# Reading the interface of a minibinder, one trial at a time

The target is a DUF1269 domain-containing protein from Actinomycetes.

Target sequence: MTVTFDDQLGPIDYLIIEFPGGRVTAAGFAQLLELVDGGSIRVLDLEFVAATADGGARIIGLDELGPVEGFDMTVFDGASSGLADTTDLAEIGRALRPGSIAAILVYEELTMLPVIAAWERADARVLGEGVIPVADMLAALDTEPNTVAPDSHGRS

Starting minibinder: SDERFRDAKEAIILRGIRVGKDASEEDIKMIGKVFESLDLRDKVLEIASDLSEEDRAFVERALDEGEELEDVPGSSPLFLFLSIFGRR

In silico complex, binder last:
Amino acid sequence: MTVTFDDQLGPIDYLIIEFPGGRVTAAGFAQLLELVDGGSIRVLDLEFVAATADGGARIIGLDELGPVEGFDMTVFDGASSGLADTTDLAEIGRALRPGSIAAILVYEELTMLPVIAAWERADARVLGEGVIPVADMLAALDTEPNTVAPDSHGRS
Amino acid sequence: SDERFRDAKEAIILRGIRVGKDASEEDIKMIGKVFESLDLRDKVLEIASDLSEEDRAFVERALDEGEELEDVPGSSPLFLFLSIFGRR
Repeated sequence: MTVTFDDQLGPIDYLIIEFPGGRVTAAGFAQLLELVDGGSIRVLDLEFVAATADGGARIIGLDELGPVEGFDMTVFDGASSGLADTTDLAEIGRALRPGSIAAILVYEELTMLPVIAAWERADARVLGEGVIPVADMLAALDTEPNTVAPDSHGRS
Repeated sequence: SDERFRDAKEAIILRGIRVGKDASEEDIKMIGKVFESLDLRDKVLEIASDLSEEDRAFVERALDEGEELEDVPGSSPLFLFLSIFGRR
């Protein structure tokens, strides 16, 4: 495999998901694998973290997850790169409920790259890009929106 | 069996090569610091036959220079990674 200078770089994003009771389910991981196989994302780190009795957290291996029915988690053996450290673990541990496992996923977004590349070959330029977290969007929807125009039928 | 899944350490090395081709000398050192912090030297050796001579030389230089840097107090591998590899 040869890396070229013409390869575009996708933005990097992350997701931290809590599994209550330490029960990691097959749901989601099959879809994650489909996204990887389809070229929509590239995994840069997938790590699992267990809540500890003292309120902290520690990294655990795939072999410590216990059985995950209906899905072979060993397909992710190469997905850990070790990006999370003790500072990250302390922060995650404060957010975890006792007995929970968290998955930390760091990934490159690839889906839009062919579109952007086609636009750039046509001499277009990206003027901006970004992410709006869902929580921020929902918070904006909960604030009072612009007043809906008054009902003009108040005379009927 | 697992050929469908790309190795994450390899992906980080390859992204570092791409970022590094346009990087300043200071940024090359920081790429190497990420590689050192994630203990990527063994993975570099594993994939070396798949890299061009130029890419191998870059990664080895970055690793050597990253090992010479002192740790930045308060920096996590994730923070360092995002500050260097997350740039466009």

Every structure and binding outcome described here is a computational prediction, not a measurement.

## Trial 1

What do R4->Q and L38->F do to the starting binder?

Result: Predicted binding is greatly reduced. Binder R4 forms a salt bridge with target D37, whereas neutral Q4 finds no lasting partner. In helix 2, F38 still meets target L83 but loses G82. Either loss could matter, and the starting sequence remains the working design.

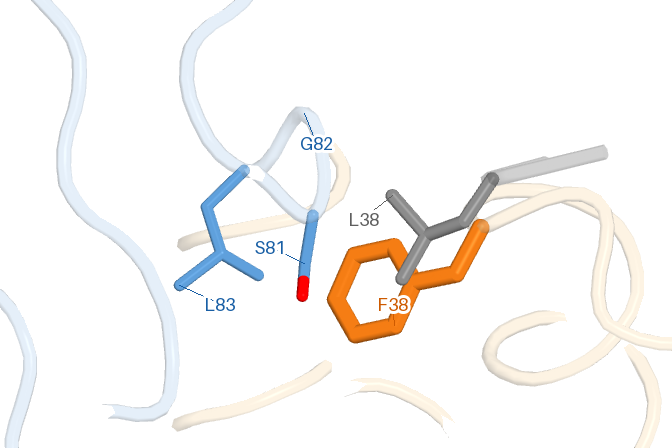
L38->F beside target S81, G82 and L83, with the old side chain gray, the new one orange and target residues blue. These views use one predicted model apiece and draw its polar contacts as dashes; only those that persist from model to model count as bonds in the text.

## Trial 2

How does the polar replacement L78->N fare in the binder's helix 5?

Result: Predicted binding is essentially unchanged, so L78 stays. The leucine lies against target L83 and shares a backbone hydrogen bond with it, while asparagine hydrogen-bonds to target D88 instead. The new bond may roughly offset what is lost.

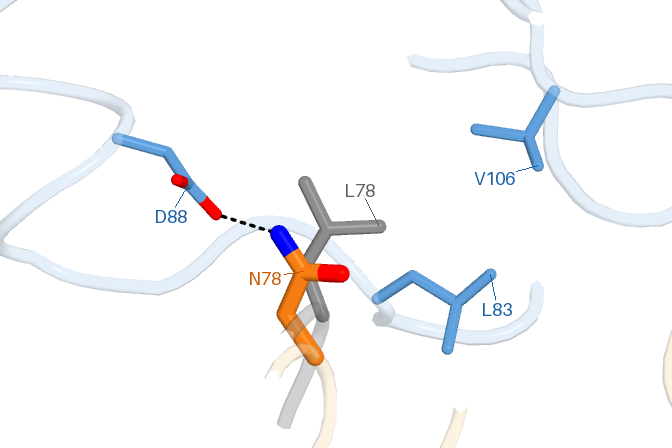
L78->N with target L83, D88 and V106.

## Trial 3

What follows from F79->E and I84->V, also in helix 5?

Result: The pair is predicted to improve binding and enters the working design. Neither position holds a steady target contact before or after, so direct contacts do not explain the gain. Elsewhere, binder K21 gains a salt bridge to target D7, and binder F5 trades target V36 for R42. The effect may be indirect, and neither change can be credited alone.

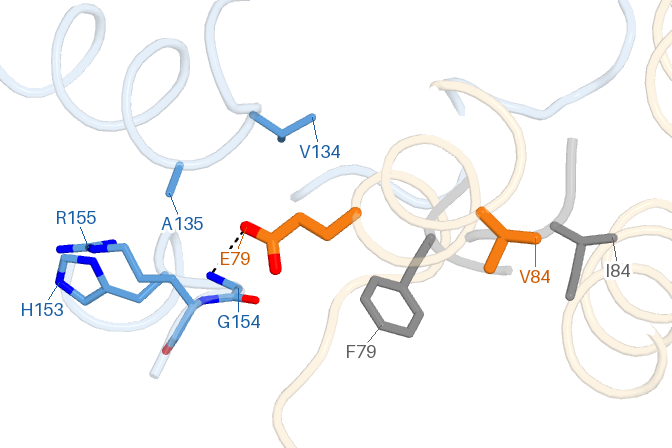
F79->E and I84->V with target V134, A135, H153, G154 and R155.

## Trial 4

What if the binder takes R15->W in helix 1 and L82->V in helix 5?

Result: This variant scores far below the working design. Binder R15 rests on target L9 and I12, hydrogen-bonds to the G10 backbone and forms a salt bridge with E108. Tryptophan keeps the packing but makes neither polar interaction, a likely cost. V82 also gives up a faint contact with target I12.

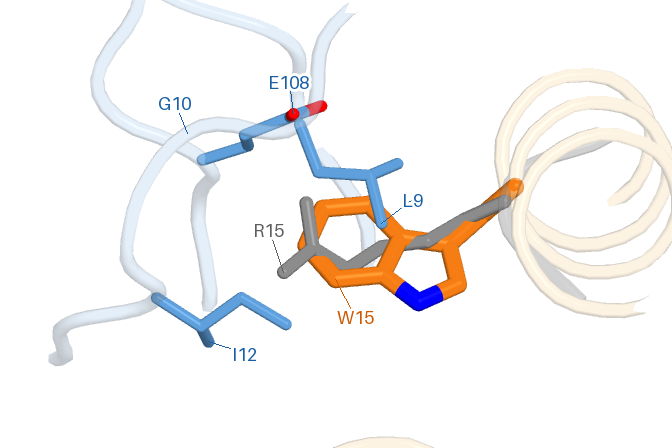
R15->W among target L9, G10, I12 and E108.

## Trial 5

How does the binder respond to F5->W and E79->Y?

Result: It scores about level with the working design, and neither change is kept. Binder F5 lies against target R42, while W5 meets L33 and V36. Binder R6 loses its own contact with target L33, so packing may be redistributed more than increased. Position 79 still has no steady partner.

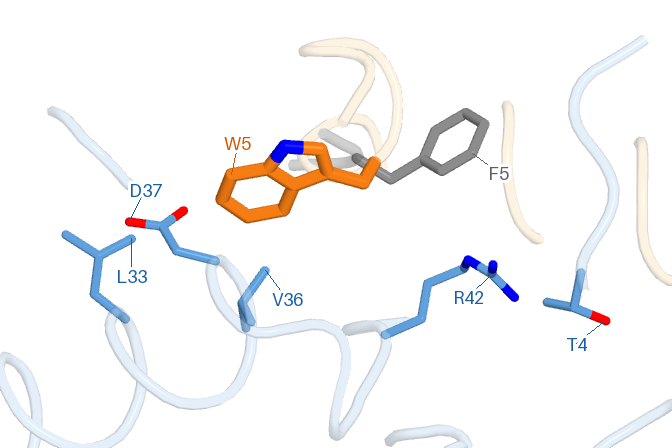
F5->W with target T4, L33, V36, D37 and R42.

## Trial 6

What comes of combining R15->Y with E79->D?

Result: The combination is a poorer predicted binder. Y15 preserves the packing on target L9 and I12 and the hydrogen bond to G10, but cannot form a salt bridge with E108. Binder R88 also loses its salt bridge to target E129. D79, like E79, makes no lasting target contact.

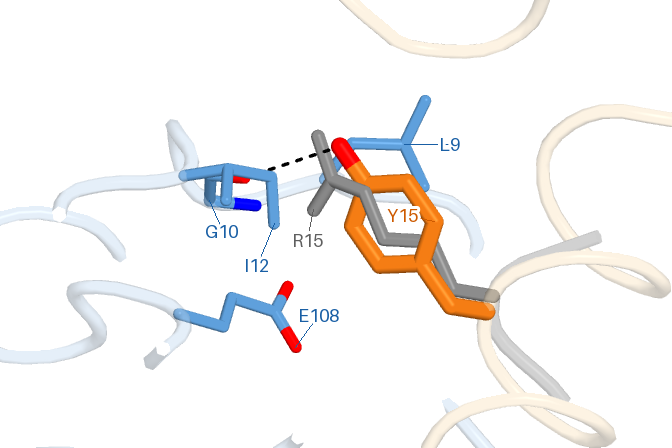
R15->Y beside target L9, G10, I12 and E108.

## Trial 7

And if R15->Y is paired with K21->R?

Result: The pair underperforms in silico. Binder R21 retains the salt bridge to target D7, though not the lysine's packing on target F5. Y15 again touches target E108 without pairing with its charge, and the binder shifts position. Suspicion falls on the change shared with the previous trial.

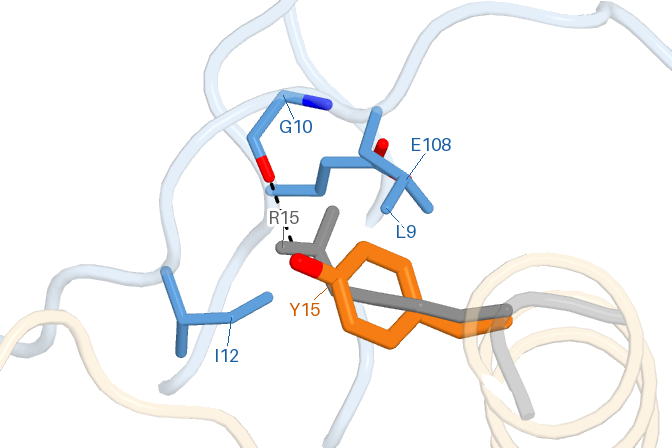
R15->Y with target L9, G10, I12 and E108.

## Trial 8

What is the effect of A8->P in helix 1 together with F81->L in helix 5?

Result: These changes are predicted to impair binding severely. Binder A8 shares a backbone hydrogen bond with target G78. Proline, which lacks a backbone NH, loses that bond and the contact with target A79. L81 still reaches target I12 and L83 but no longer L44, and the binder settles differently. Both changes are plausible causes.

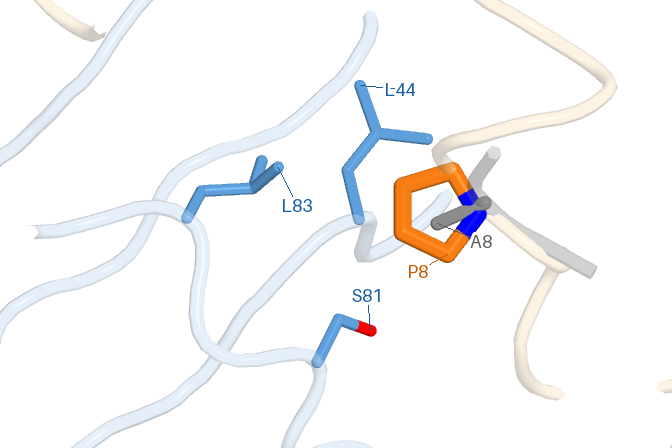
A8->P near target L44, S81 and L83, with the old binder overlaid on the new pose.

## Trial 9

What does R15->Y do on its own?

Result: Predicted binding is reduced, so this change needs no companion to do harm. Tyrosine keeps the contacts with target L9, I12 and G10, but the salt bridge to E108 disappears and the binder moves. Together with the tryptophan variant, this suggests that aromatic packing cannot replace arginine's positive charge here.

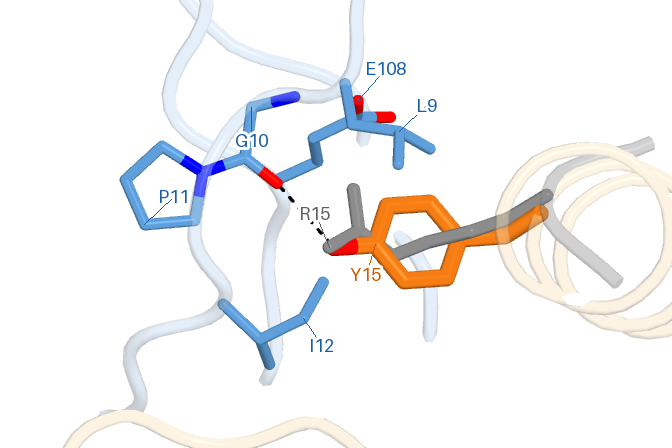
R15->Y alongside target L9, G10, P11, I12 and E108.

## Trial 10

How does R6->I play out in the binder's N-terminal loop?

Result: It outperforms the working design in silico and is carried forward. Binder R6 touches target L33, forms a salt bridge with D37 and shares a backbone hydrogen bond with A79. Isoleucine exchanges these for packing against target V36, V43, F76 and A79. Covering this hydrophobic patch appears to be worth more than the polar interactions surrendered.

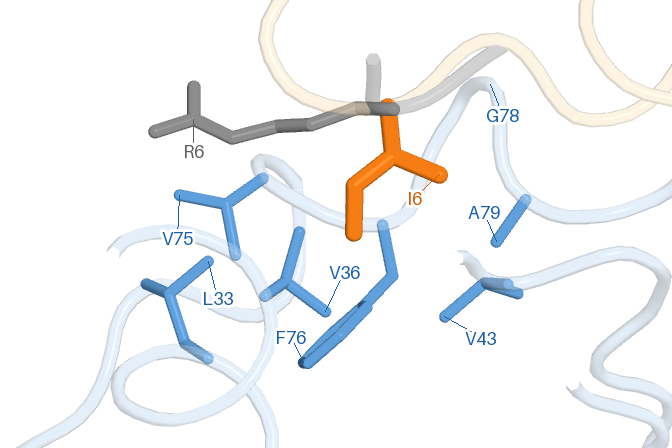
R6->I with target residues including L33, V36, V43, F76 and A79.

## Trial 11

What happens with the charge-preserving changes K9->R and D27->E?

Result: Predicted binding is about the same, and the working design stands. Binder R9 touches target S81 as the lysine does and adds a hydrogen bond to its backbone. Position 27 has no steady target contact in either form. An extra hydrogen bond need not pay, perhaps because it replaces one with water.

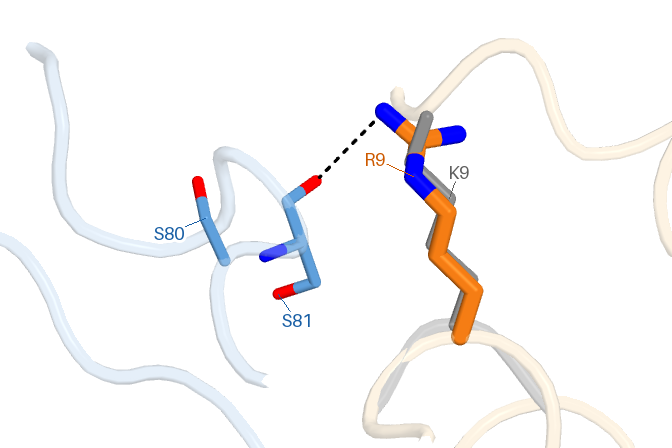
K9->R next to target S80 and S81.

## Trial 12

Where do the loop changes D22->S and R87->A leave the binder?

Result: It scores on a par with the working design, and neither is adopted. Binder position 22 has no regular target partner, and position 87 only grazes target L9 with either side chain. Neither charge seems to contribute much to the interface.

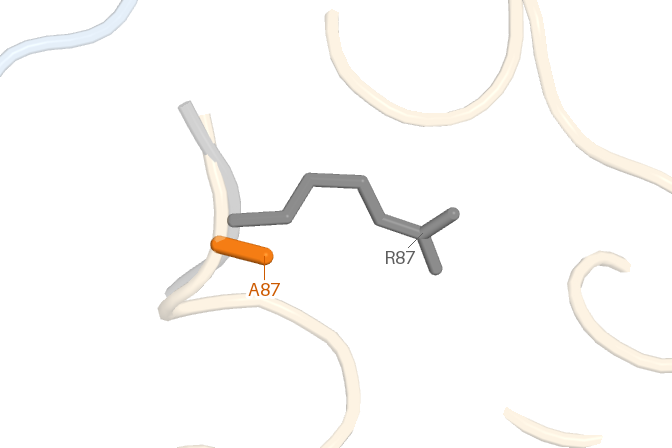
R87->A, with no target residue near enough to be drawn.

## Trial 13

What does the aromatic change I12->F do in the binder's helix 1?

Result: It makes a far poorer predicted binder. Binder I12 sits against target L44, while F12 meets target L83 instead. The binder shifts, and its I6 leaves target V36, V43 and F76. The ring probably fits badly in the isoleucine's space, with consequences beyond its own site.

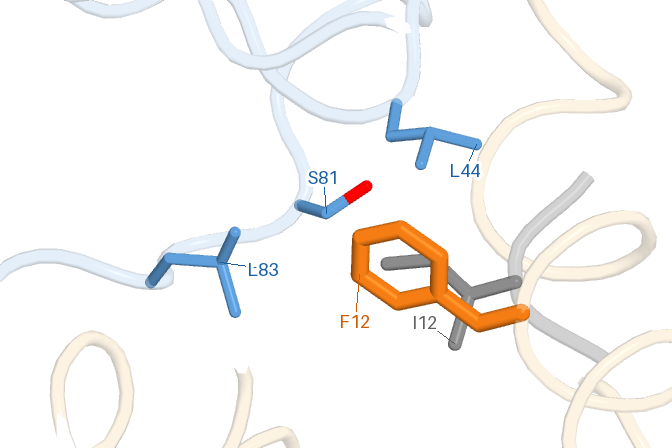
Binder I12->F with target L44, S81 and L83.

## Trial 14

How do D7->S and R88->K, near opposite ends of the binder chain, fare together?

Result: They score below the working design. Binder R88 lies against target L9 and forms a salt bridge with E129, but lysine holds neither contact despite having the same charge. Binder position 7 only brushes target G78 either way. Losing R88 is a plausible cause, although binder I6, next to the other change, also loses hydrophobic contacts.

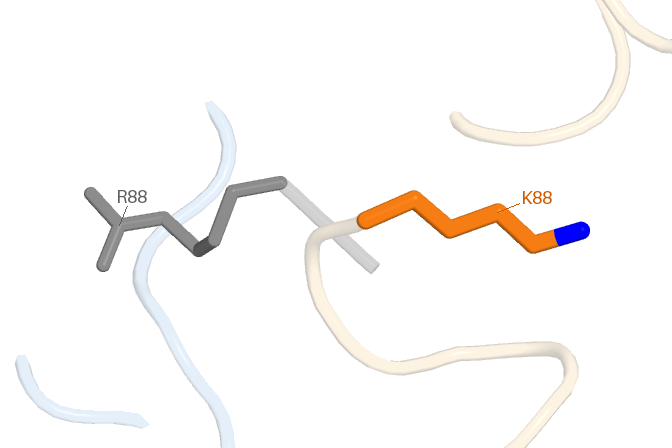
R88->K with the old binder overlaid on the new pose and no target residue close enough to draw.

## Trial 15

What if helix 5 takes on positive charge through P77->R and L82->K?

Result: Predicted binding is improved, and both changes join the working design. Where binder P77 only skims target L83, R77 packs against L83 and D85, hydrogen-bonds to the G82 backbone and uses its own backbone to bond with D85. Binder position 82 moves from target I12 to Y14. Nearby, binder S75 gains a hydrogen bond to target T87, as do binder S76 and L78 to target D88. This network may explain the gain, though neither change is tested alone.

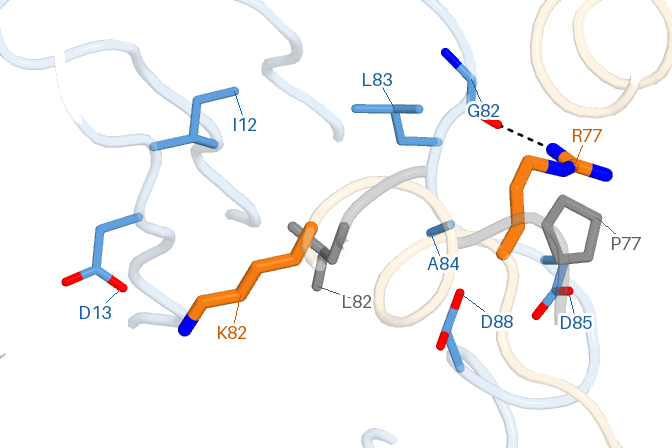
P77->R and L82->K with target residues including I12, G82, L83, D85 and D88.

## Trial 16

What follows when R18->F and R77->S are made together?

Result: Predicted binding is sharply reduced. Binder R18 hydrogen-bonds to the backbones of target D6 and Q8 and forms a salt bridge with E108. Phenylalanine removes a like-charge approach to target R42 but offers only packing, on target F5 and L9. S77 holds target D85 while losing G82 and L83. The binder also shifts, drawing I6 off its patch, and the blame cannot be divided between the changes.

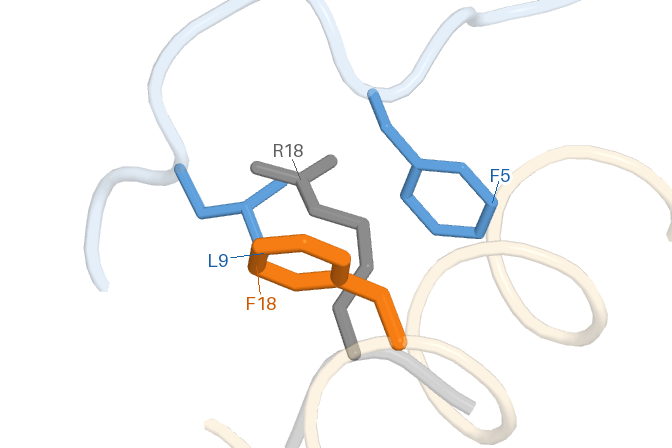
R18->F near target F5 and L9, with the old binder superimposed on the new pose.

## Trial 17

What does the charge reversal D50->K do in the binder's helix 3?

Result: Predicted binding is effectively unchanged, so D50 stays. The aspartate rests against target V3, and the lysine only just reaches target M1. Neither forms a salt bridge with the target, which may be why either charge is tolerated.

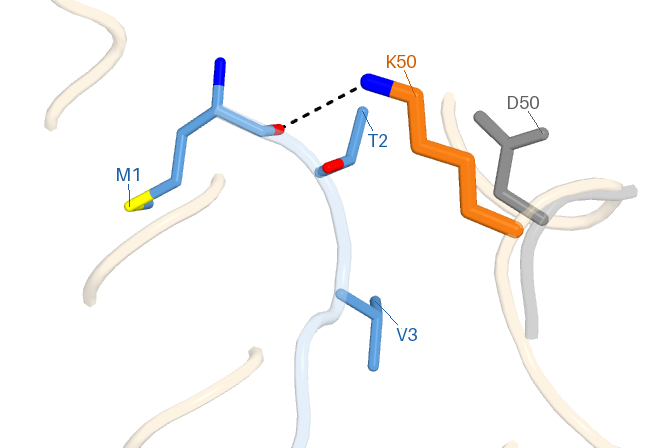
D50->K beside target M1, T2 and V3.

## Trial 18

How does the binder fare with S52->H and F81->Y?

Result: It underperforms the working design in silico. Binder F81 nestles among target I12, L44, L83 and V106. Tyrosine keeps only L83, adding a hydrogen bond to its backbone, while the binder shifts and its I6 loses packing. Position 52 has no steady target contact either way, so a hydroxyl in a hydrophobic site is the likelier cause.

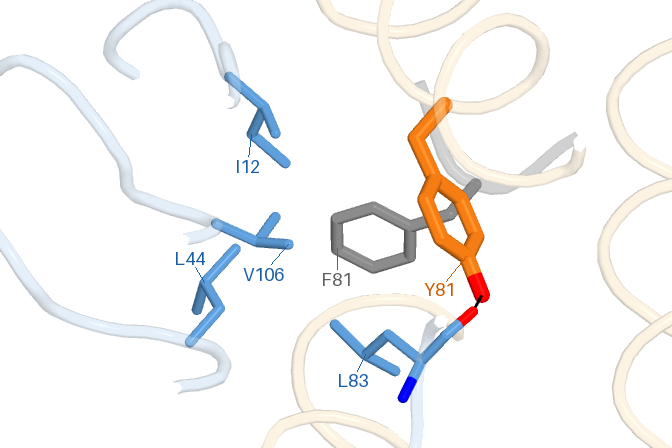
F81->Y among target I12, L44, L83 and V106.

## What this target wants from a binder

The best design comes from trial 15. It carries R6->I, P77->R, F79->E, L82->K and I84->V, and is a far better predicted binder than the start, with a confidently modelled interface.

Final sequence: SDERFIDAKEAIILRGIRVGKDASEEDIKMIGKVFESLDLRDKVLEIASDLSEEDRAFVERALDEGEELEDVPGSSRLELFKSVFGRR

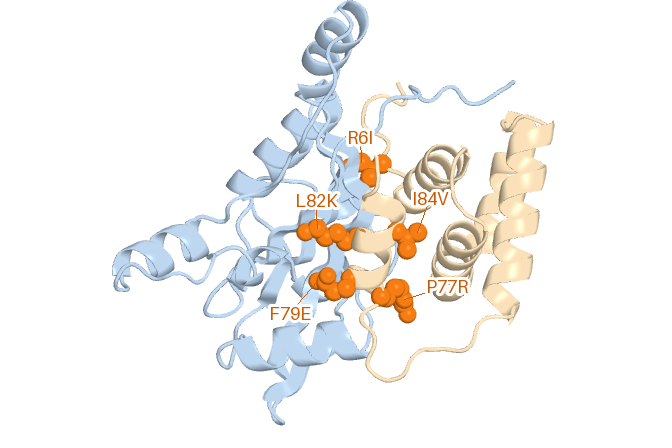
The whole final complex, with the target pale blue, the binder pale orange and side chains that differ from the start as orange spheres.

The predictions favor arginine at binder positions 15 and 18, where it can both pair with target E108 and hydrogen-bond to the backbone of the target's N-terminal loop. The evidence is firmest for R15, which is tested alone. Paired changes also lend support to binder R88 opposite target E129, and to binder R77 and K82, which meet the target's G82 to D85 loop and Y14 respectively.

At the hydrophobic sites, the predictions favor nonpolar side chains of suitable size: binder I6 on target V36, V43, F76 and A79, binder I12 on target L44 and L83, and binder F81 among target I12, L44, L83 and V106. Binder A8 appears useful as a small residue whose backbone can bond with target G78.

They argue against aromatic replacements at binder positions 12 and 15 and, less certainly because the changes come in pairs, against P8, F18, L81, Y81 and the combination of Q4 with F38. The changes tried at binder positions 9, 22, 27, 50, 78 and 87 make little predicted difference.